How does an antibody grip a surface on which opposite charges and greasy side chains lie close together? That was the problem posed by this largely helical site on the bacterial nucleoid-associated protein E2O71_01140. Every statement about binding here comes from computed structures, not from experiments.

The target sequence: MSRPPPDLTQMLQQAQELGGKLKRVQDELRHRTARATVGGGMVEVTVNGRMELVSVRINPQAVDPRDVEMLQDLVVAAVNQAMRRAQEMAQQAMQEAIGVPLGDVMGLLGSSG

The starting antibody Fv: VH: EVQLEESGPELVKPGASVKISCKASGYSSILLGINWLRQKPGQGLEWIGWVDGSETEYNEKFKDKATLTADTSSSIVYMHLSSLTSDDNAVYFCTRKVYTKYVTYWGEGTLLTVSS VL: DILMTQTPLSLPVSLGDQASISCRSSQSLLLYNGDNDLEWYLQKPGQSPTLLIYKASNRASGVPDRFSGSGSGTDFTLKISRVEAEDLGVYYCFQDLKFPYTFGAGTKLEVK

Predicted structure:
């Protein structure tokens, strides 16, 4: 007695189920946030799991019209750090939800975008 | 241009502690995040940690060896190294990245020698 | 932790040769925007390291065009099209995608 081989219908169902999980995680990530603060509290940036800026808070002490370059660097540093934290958060959420290796999540997020 | 001025060479005995300083001057008066690195003689670079005001991140390897602090009013960052042995012989660098210019500024390095 | 593996560890060359250095990361360095958080540094004898390449493929200011970086994800290469005496020293790859930041072990470029 031989078992029947898996058919294309089962493979398609598994692919559709994975796609559904990915979409649900991506929808949930819009509501999760990551935050970074730089310059000892001078700039704070909040980003969501879809890599969208949510808010920027700037301490007035960081605002000096004679040194705009410093404010620019603080903002870039905060955004960069917040974006990296959000990417890590998204990678972890995908790994927990669907069991894929952490390194593969960035390809999935970029392709769905 | 940013200049990072490290404290001078240190010669200490085993078991002692040392505090290395890094003063930022020039382009920026606000002390934005400072990295600390180690390079043993004839060996590669190792990242020790990062400090930005009261926030810190450490390489787990150095968590019990190094303590990073910042005095933002004077634009000085300190690295305290404890329980020194000859394994701690190295040059210690502080660095700061300026993200808008894709530039990293380096201190000249602080030579630490732990003698018997 | 992201392990950075450089090969070779020693690279003897004749001046004028092409040189190629490999760096592999244990995790992808690819960012959401398509950049890679991979840098290349050169440390000349008796000097502090200097930045050569940022984001895997961009030459830092003042770096000659004989230096080029390539690769994505986990595999990266630094090439020097014609080695000059001023290029001798130790080359490091470095990742700042996530803490702890890590360096490769270094590749010593030296004259045969």
């Amino acid at each position: 007695m031989s078992r029947p081989p898996p058919d294309l219908t089962q493979m398609l169902q598994q692919a559709q189920e994975l796609g559904g999980k990915l979409k649900r995680v991506q929808d949930e990530l819009r509501h999760r946030t990551a935050r970074a603060t730089v310059g000892g509290g001078m700039v704070e940036v909040t980003v969501n799991g879809r890599m969208e800026l949510v808010s920027v808070r700037i301490n007035p002490q960081a605002v000096d019209p004679r040194d705009v370059e410093m404010l620019q660097d603080l903002v870039v540093a905060a955004v960069n750090q917040a974006m990296r934290r959000a990417q890590e958060m998204a990678q972890q959420a995908m790994q927990e939800a669907i069991g894929v290796p952490l390194g593969d999540v960035m390809g999935l997020l970029g392709s769905s975008g | 241009e940013v200049q990072l001025e490290e404290s001078g060479p240190e010669l200490v005995k085993p078991g002692a502690s040392v505090k290395i300083s890094c003063k930022a001057s020039g382009y920026s008066s606000i002390l934005l995040g400072i990295n600390w690195l180690r390079q043993k003689p004839g060996q590669g670079l190792e990242w020790i940690g990062w400090v930005d005001g009261s926030e810190t991140e450490y390489n787990e390897k150095f968590k019990d060896k190094a303590t990073l602090t910042a005095d933002t009013s004077s634009s000085i960052v300190y690295m305290h190294l404890s329980s020194l042995t000859s394994d701690d012989n190295a040059v210690y660098f502080c660095t700061r990245k300026v993200y808008t210019k894709y530039v990293t500024y380096w201190g000249e390095g602080t030579l630490l020698t732990v003698s018997s | 932790d992201i392990l950075m593996t450089q090969t070779p560890l020693s690279l003897p060359v004749s001046l004028g040769d092409q040189a190629s250095i490999s760096c592999r990361s244990s995790q992808s360095l690819l960012l959401y925007n398509g950049d890679n958080d991979l840098e290349w540094y050169l440390q000349k004898p008796g000097q502090s390291p200097t930045l050569l390449i940022y984001k895997a493929s961009n030459r830092a200011s003042g770096v000659p065009d004989r230096f080029s970086g390539s690769g994505s994800g986990t595999d990266f290469t630094l090439k020097i099209s014609r080695v000059e005496a001023e290029d001798l020293g130790v080359y490091y790859c470095f990742q700042d995608l996530k803490f702890p930041y890590t360096f490769g072990a270094g590749t010593k470029l030296e004259v045969k």

Antibody residues carry H: or L: for the heavy or light chain, numbered sequentially along each; unprefixed residues are the target's.

At the start, CDR-H1 lay against V38, M70 and L74, and CDR-H2 against G39 and G40. CDR-H3 faced the acidic E69 and D73, while CDR-L1 reached M83, R84 and Q87. This Fv served as the first lead.

## Design 1: H:53 and L:37

We began with G to L at position H:53, which grazed G40, and D to R at position L:37, which formed a salt bridge with R84. The predicted effect was strongly negative. No reliable pose emerged, so contacts offered no explanation, although putting arginine opposite arginine plausibly turned attraction into repulsion.

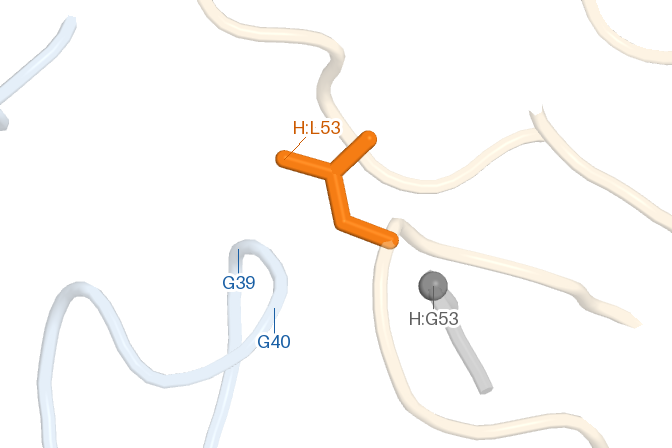
G to L at H:53 near G39 and G40, with the old side chain gray, the new one orange and target residues blue. Throughout, dashed lines are the polar contacts of just the one model drawn; only those that persist from model to model count as bonds in the text.

## Design 2: L:31 and L:98

Next came L to F at position L:31, which rested on R84, and K to R at position L:98 in CDR-L3, which brushed E88. The modelled interface improved, and this became the current lead.

The phenylalanine covered both M83 and R84, while the arginine formed a salt bridge with E88 and a hydrogen bond to Q91. Elsewhere, H:E57 paired with R85, and the L:D96 backbone bonded to R84. A broader ring and a longer polar reach may both have contributed.

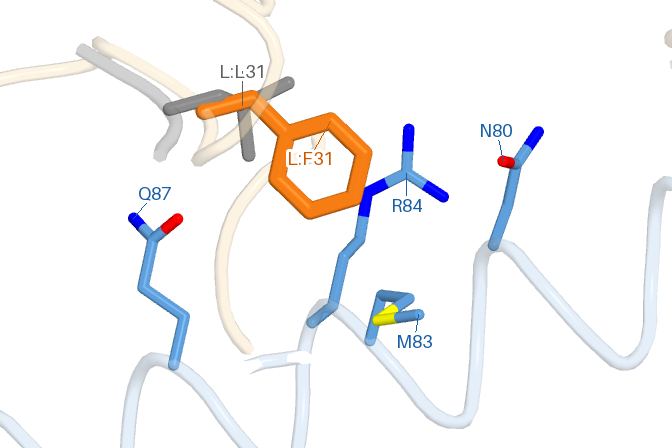
L to F at L:31, with N80, M83, R84 and Q87.

## Design 3: H:30 and H:31

In CDR-H1, the mutations were I to Q at position H:30, which contacted G39, M42, M70 and L74, and L to E at position H:31, which skimmed G39 and G40. They were predicted to impair binding. The pose shifted, with the glutamine meeting the target's histidine H31 and the glutamate finding no stable partner. Polar side chains probably suited the original greasy patch poorly.

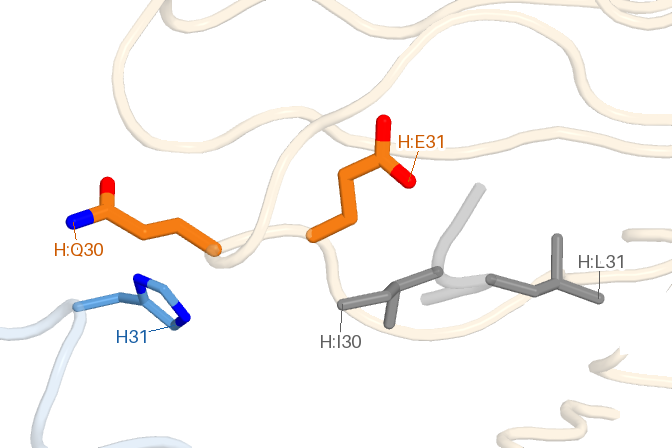
I to Q at H:30 and L to E at H:31 near target H31, with the old binder laid onto the new pose.

## Design 4: H:55 and H:99

This design combined E to D at position H:55, which paired with R85, and Y to E at position H:99, which lay over V76 and A77 and bonded to D73 through its backbone. The pair was expected to help, and both were carried forward.

The aspartate kept its salt bridge, while H:E99 hydrogen-bonded to N80 and paired with R84. Around D73, H:R96 lost its salt bridge, but H:K101 gained one and H:Y27 added a hydrogen bond. Better charge matching was a likely reason, though neither mutation was tested alone.

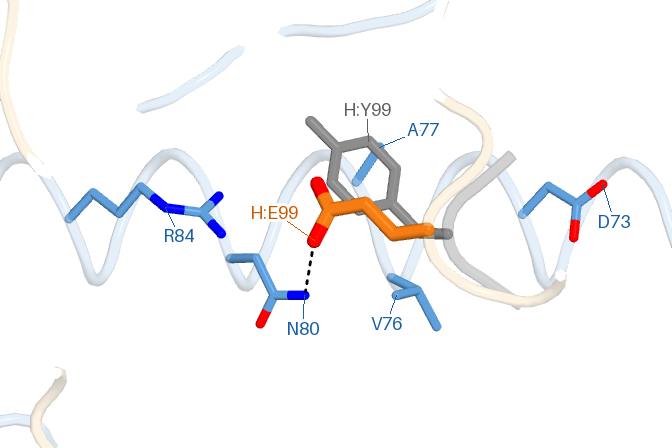
Y to E at H:99, with D73, V76, A77, N80 and R84.

## Design 5: H:52 and H:53

In CDR-H2, D to E at position H:52 accompanied G to L at position H:53. The aspartate had touched V38 and hydrogen-bonded to the backbone of G39 and G40; the glycine had only grazed G40. The modelled interface deteriorated.

The leucine settled against both target glycines, but the glutamate lost the bond to G40. This close approach to the backbone may have left little room for longer side chains.

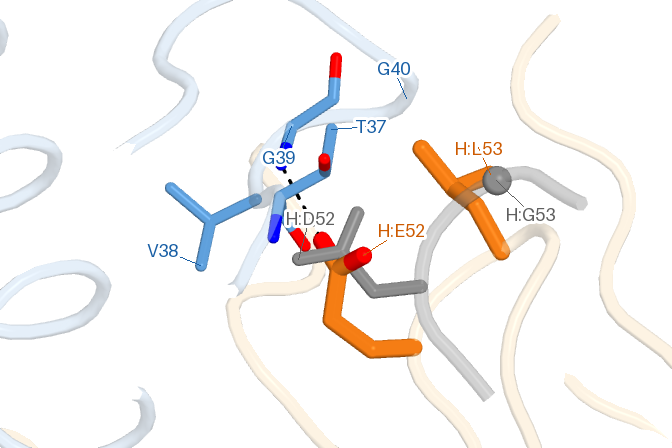
D to E at H:52 and G to L at H:53, with T37, V38, G39 and G40.

## Design 6: H:100

Here the sole mutation was T to R at position H:100, where threonine touched V76 and hydrogen-bonded to D73. It was predicted to improve binding and joined the current lead.

The arginine formed salt bridges with E69 and D73, bonded to the E69 backbone and lay along Q72 and V76, although H:E99 packed less closely against N80. Arginine seemed to suit both aspects of this patch, offering a positive tip for the acids and an aliphatic stem for the helix surface.

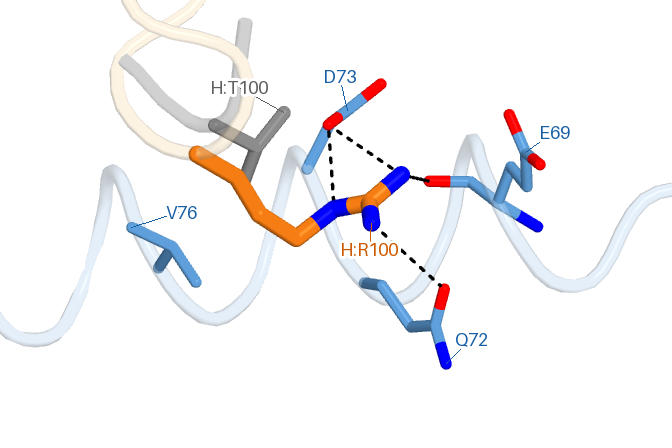
T to R at H:100, with E69, Q72, D73 and V76.

## Design 7: H:101 and L:97

The neighbouring lysine also paired with E69 and D73. Its mutation, K to G at position H:101, came with L to V at position L:97, on the fringe of R84 and Q87. Together they were expected to hurt.

The glycine made no lasting contact, the valine stayed peripheral, and L:D37 lost its bridge to R84. Removing a positive charge from the acidic patch was the likelier cause.

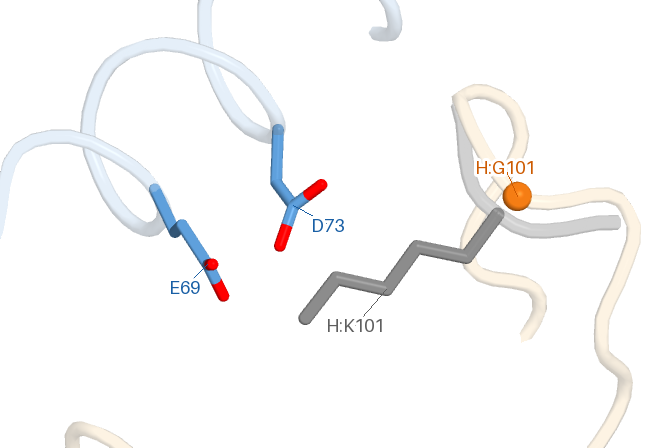
K to G at H:101, with E69 and D73.

## Design 8: H:99 and L:31

Starting residues returned with E to Y at position H:99, which engaged N80 and R84, and F to L at position L:31, which covered M83 and R84. The predicted effect was negative.

The tyrosine lay on A77 and N80 without a salt bridge, and the leucine reached only R84. The H:E57–R85 and H:K101–D73 pairs also disappeared. New packing elsewhere apparently could not compensate.

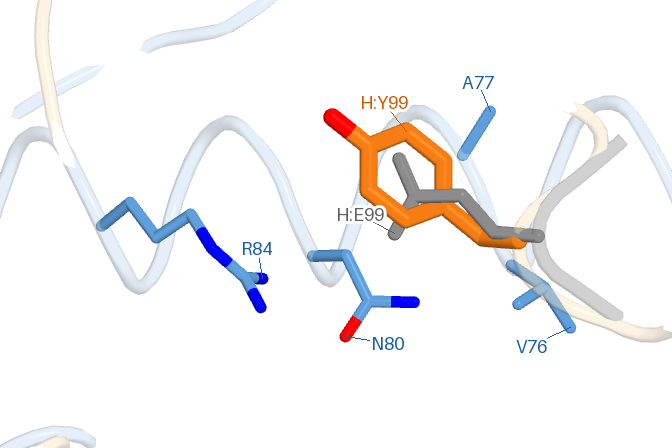
E to Y at H:99, with V76, A77, N80 and R84.

## Design 9: H:99 and L:99

E to I at position H:99 again replaced the partner of N80 and R84, this time alongside F to L at position L:99, whose ring rested on Q81. The modelled interface deteriorated sharply.

Isoleucine touched V76 and N80 but could not supply glutamate's polar bonds, and the leucine lost hold of the target. Either loss could have mattered.

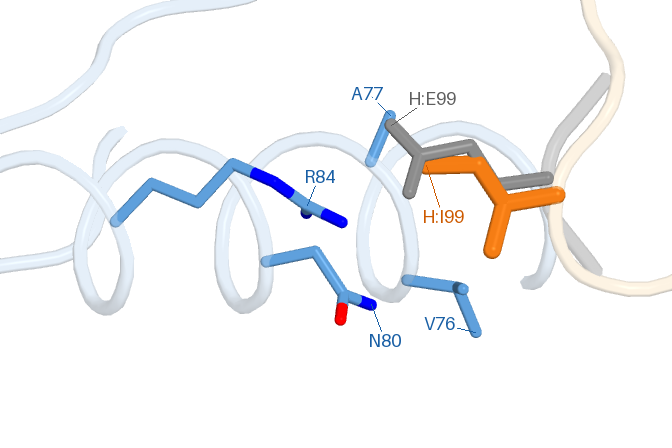
E to I at H:99, with V76, A77, N80 and R84.

## Design 10: H:99 and H:100

Within CDR-H3 came E to Y at position H:99, facing N80 and R84, and R to D at position H:100, facing E69 and D73. These were predicted to impair binding severely.

The tyrosine ended up against target H31, the aspartate had no steady partner, and H:K101 parted from D73. An acid facing acids may have driven the loop away.

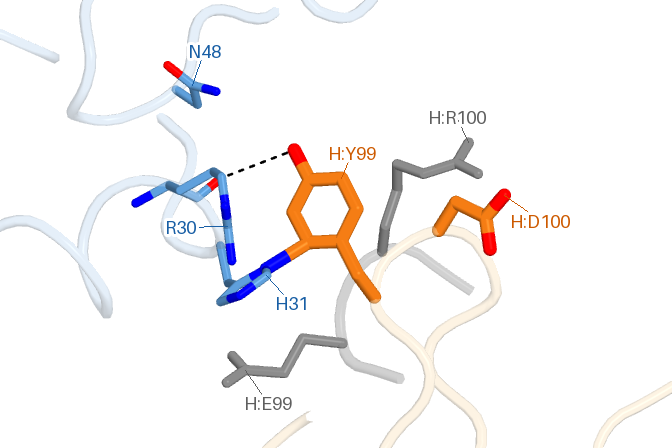
E to Y at H:99 and R to D at H:100, with target R30, H31 and N48 and the old binder laid onto the new pose.

## Design 11: L:96

D to S at position L:96 altered a residue whose backbone hydrogen-bonded to R84. Predicted binding was essentially unchanged, and the current lead stayed. Serine kept the bond, as one might expect of a main-chain contact.

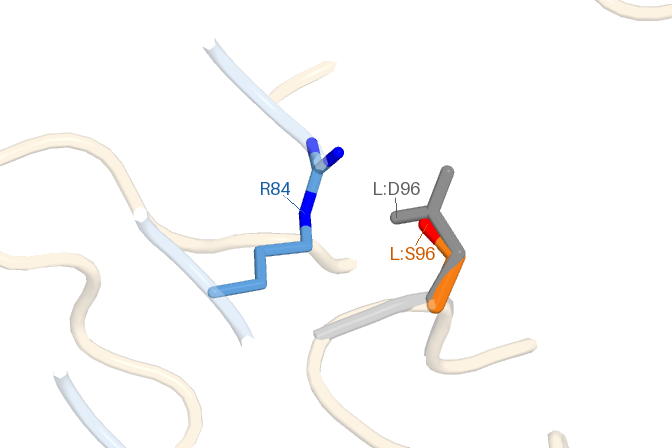
D to S at L:96, with R84.

## Design 12: L:97

Next door, L to F at position L:97 enlarged a residue that only brushed R84 and Q87. The predicted effect was negative. The ring did make contact with Q87, so the contacts did not explain the decline.

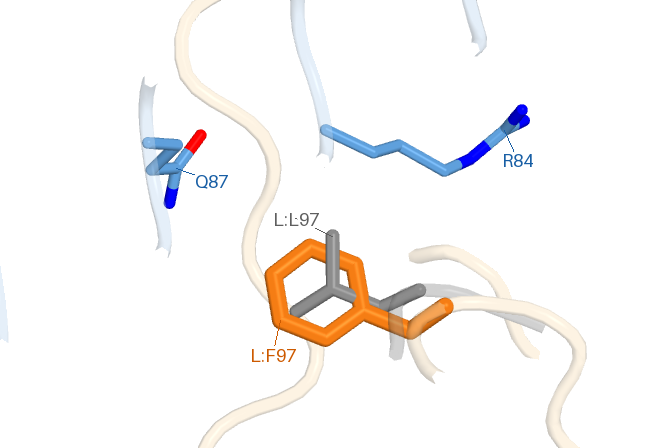
L to F at L:97, with R84 and Q87.

## Design 13: H:30 and L:28

I to Y at position H:30, which sat against M70 and L74, was paired with S to I at position L:28, which skimmed G103. The modelled interface fared about the same, and neither was kept.

The tyrosine only grazed M70, while the isoleucine packed against G103 and H:L31 gained a backbone bond with G39. Gains and losses may have cancelled.

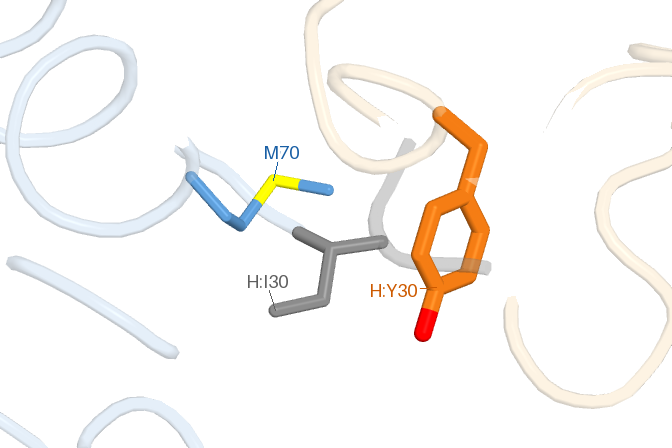
I to Y at H:30 near M70, with the old binder laid onto the new pose.

## Design 14: H:28

S to N at position H:28 changed another residue touching M70. It was expected neither to help nor to hurt, and was not retained. Asparagine kept that contact and added a hydrogen bond to D67, which perhaps merely replaced one to water.

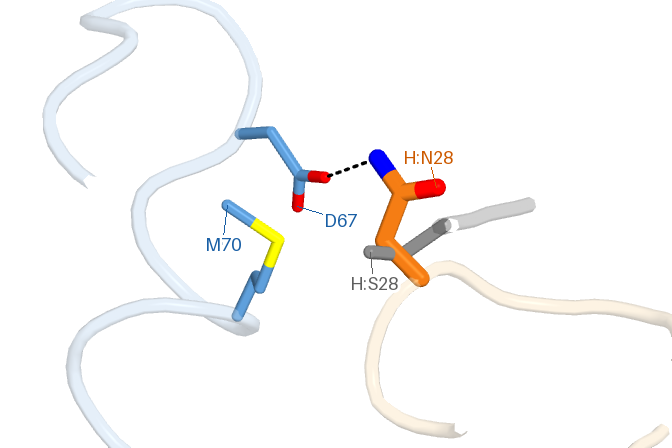
S to N at H:28, with D67 and M70.

## Design 15: H:100 and L:31

R to Y at position H:100, the partner of E69 and D73, came with F to W at position L:31, which lay on M83 and R84. The predicted effect was heavily negative. With no trustworthy pose, lost charge and added bulk remained only possible explanations.

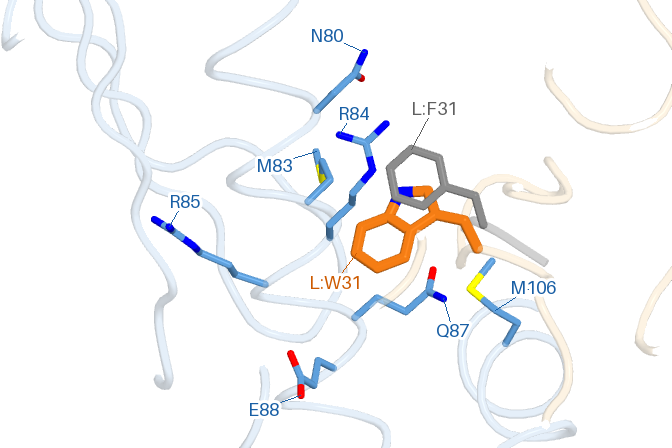
F to W at L:31, laid onto the earlier design's pose, with N80, M83, R84, R85, Q87, E88 and M106.

## Design 16: H:99 and H:100

E to Q at position H:99 and R to H at position H:100 replaced the residues paired with R84 and with E69 and D73, respectively. The modelled interface deteriorated.

Glutamine still hydrogen-bonded to N80, and histidine bonded to D73 while keeping broad contact. Neither formed a salt bridge, however, and H:K101 lost its bridge to D73. This suggested that hydrogen bonds could not stand in for charge here.

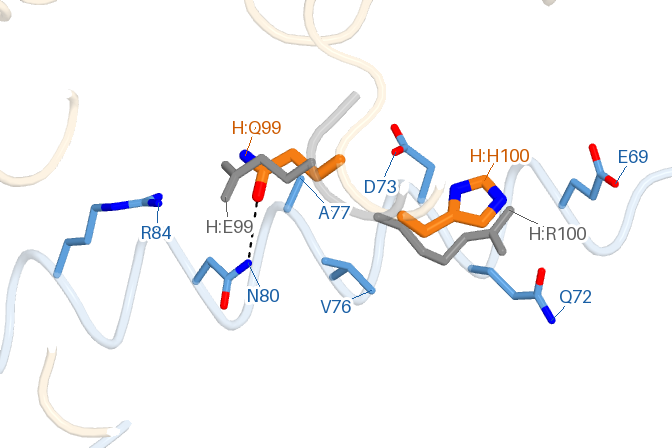
E to Q at H:99 and R to H at H:100, with E69, Q72, D73, V76, A77, N80 and R84.

## Design 17: H:100 and L:32

R to V at position H:100, opposite E69 and D73, accompanied Y to F at position L:32, which contacted M51 and M83 and bonded to Q87 through its backbone. The combination was expected to hurt badly.

Phenylalanine preserved the tyrosine's contacts, whereas valine merely touched D73 and V76, and H:K97 came close to the like-charged R84. The missing arginine was the more probable cause.

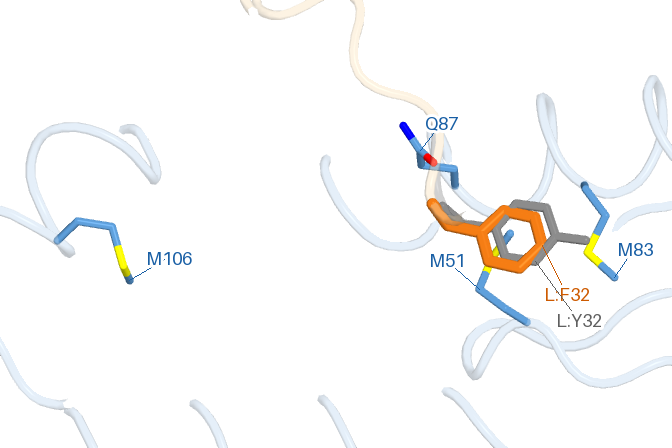
Y to F at L:32, with M51, M83, Q87 and M106.

## What the predictions favored

Design 6 was the best overall, with predicted binding far better than at the start and a confidently modelled interface. It carried H:D55, H:E99, H:R100, L:F31 and L:R98.

Its sequence: VH: EVQLEESGPELVKPGASVKISCKASGYSSILLGINWLRQKPGQGLEWIGWVDGSDTEYNEKFKDKATLTADTSSSIVYMHLSSLTSDDNAVYFCTRKVERKYVTYWGEGTLLTVSS VL: DILMTQTPLSLPVSLGDQASISCRSSQSLLFYNGDNDLEWYLQKPGQSPTLLIYKASNRASGVPDRFSGSGSGTDFTLKISRVEAEDLGVYYCFQDLRFPYTFGAGTKLEVK

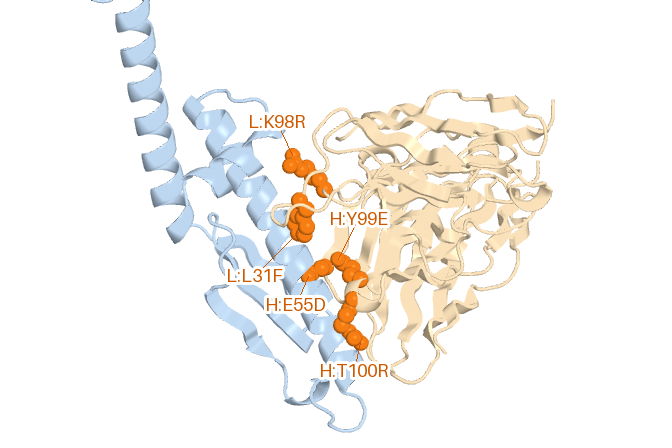
The final complex, with the target pale blue, the binder pale orange and side chains differing from the start as orange spheres.

Above all, the predictions favored matched charges: arginine at H:100 and lysine at H:101 against E69 and D73, and acids at H:99 and L:37 against R84. At the edge, H:E57 met R85, and L:R98 reached E88 and Q91. Among the retained mutations, only the arginine at H:100 was tested alone.

Around those charges, the favored design placed aliphatic residues at H:30 and H:32 near M70 and L74, aromatic rings at L:31 and L:32 over M83, and another ring at L:99 against Q81. It kept the short H:D52 and H:G53 beside the target's glycine loop.

The predictions argued against neutralizing or reversing the central charges, making H:30 and H:31 polar together, and adding bulk around H:53 or at L:97. Extra contacts at the rim brought no predicted benefit.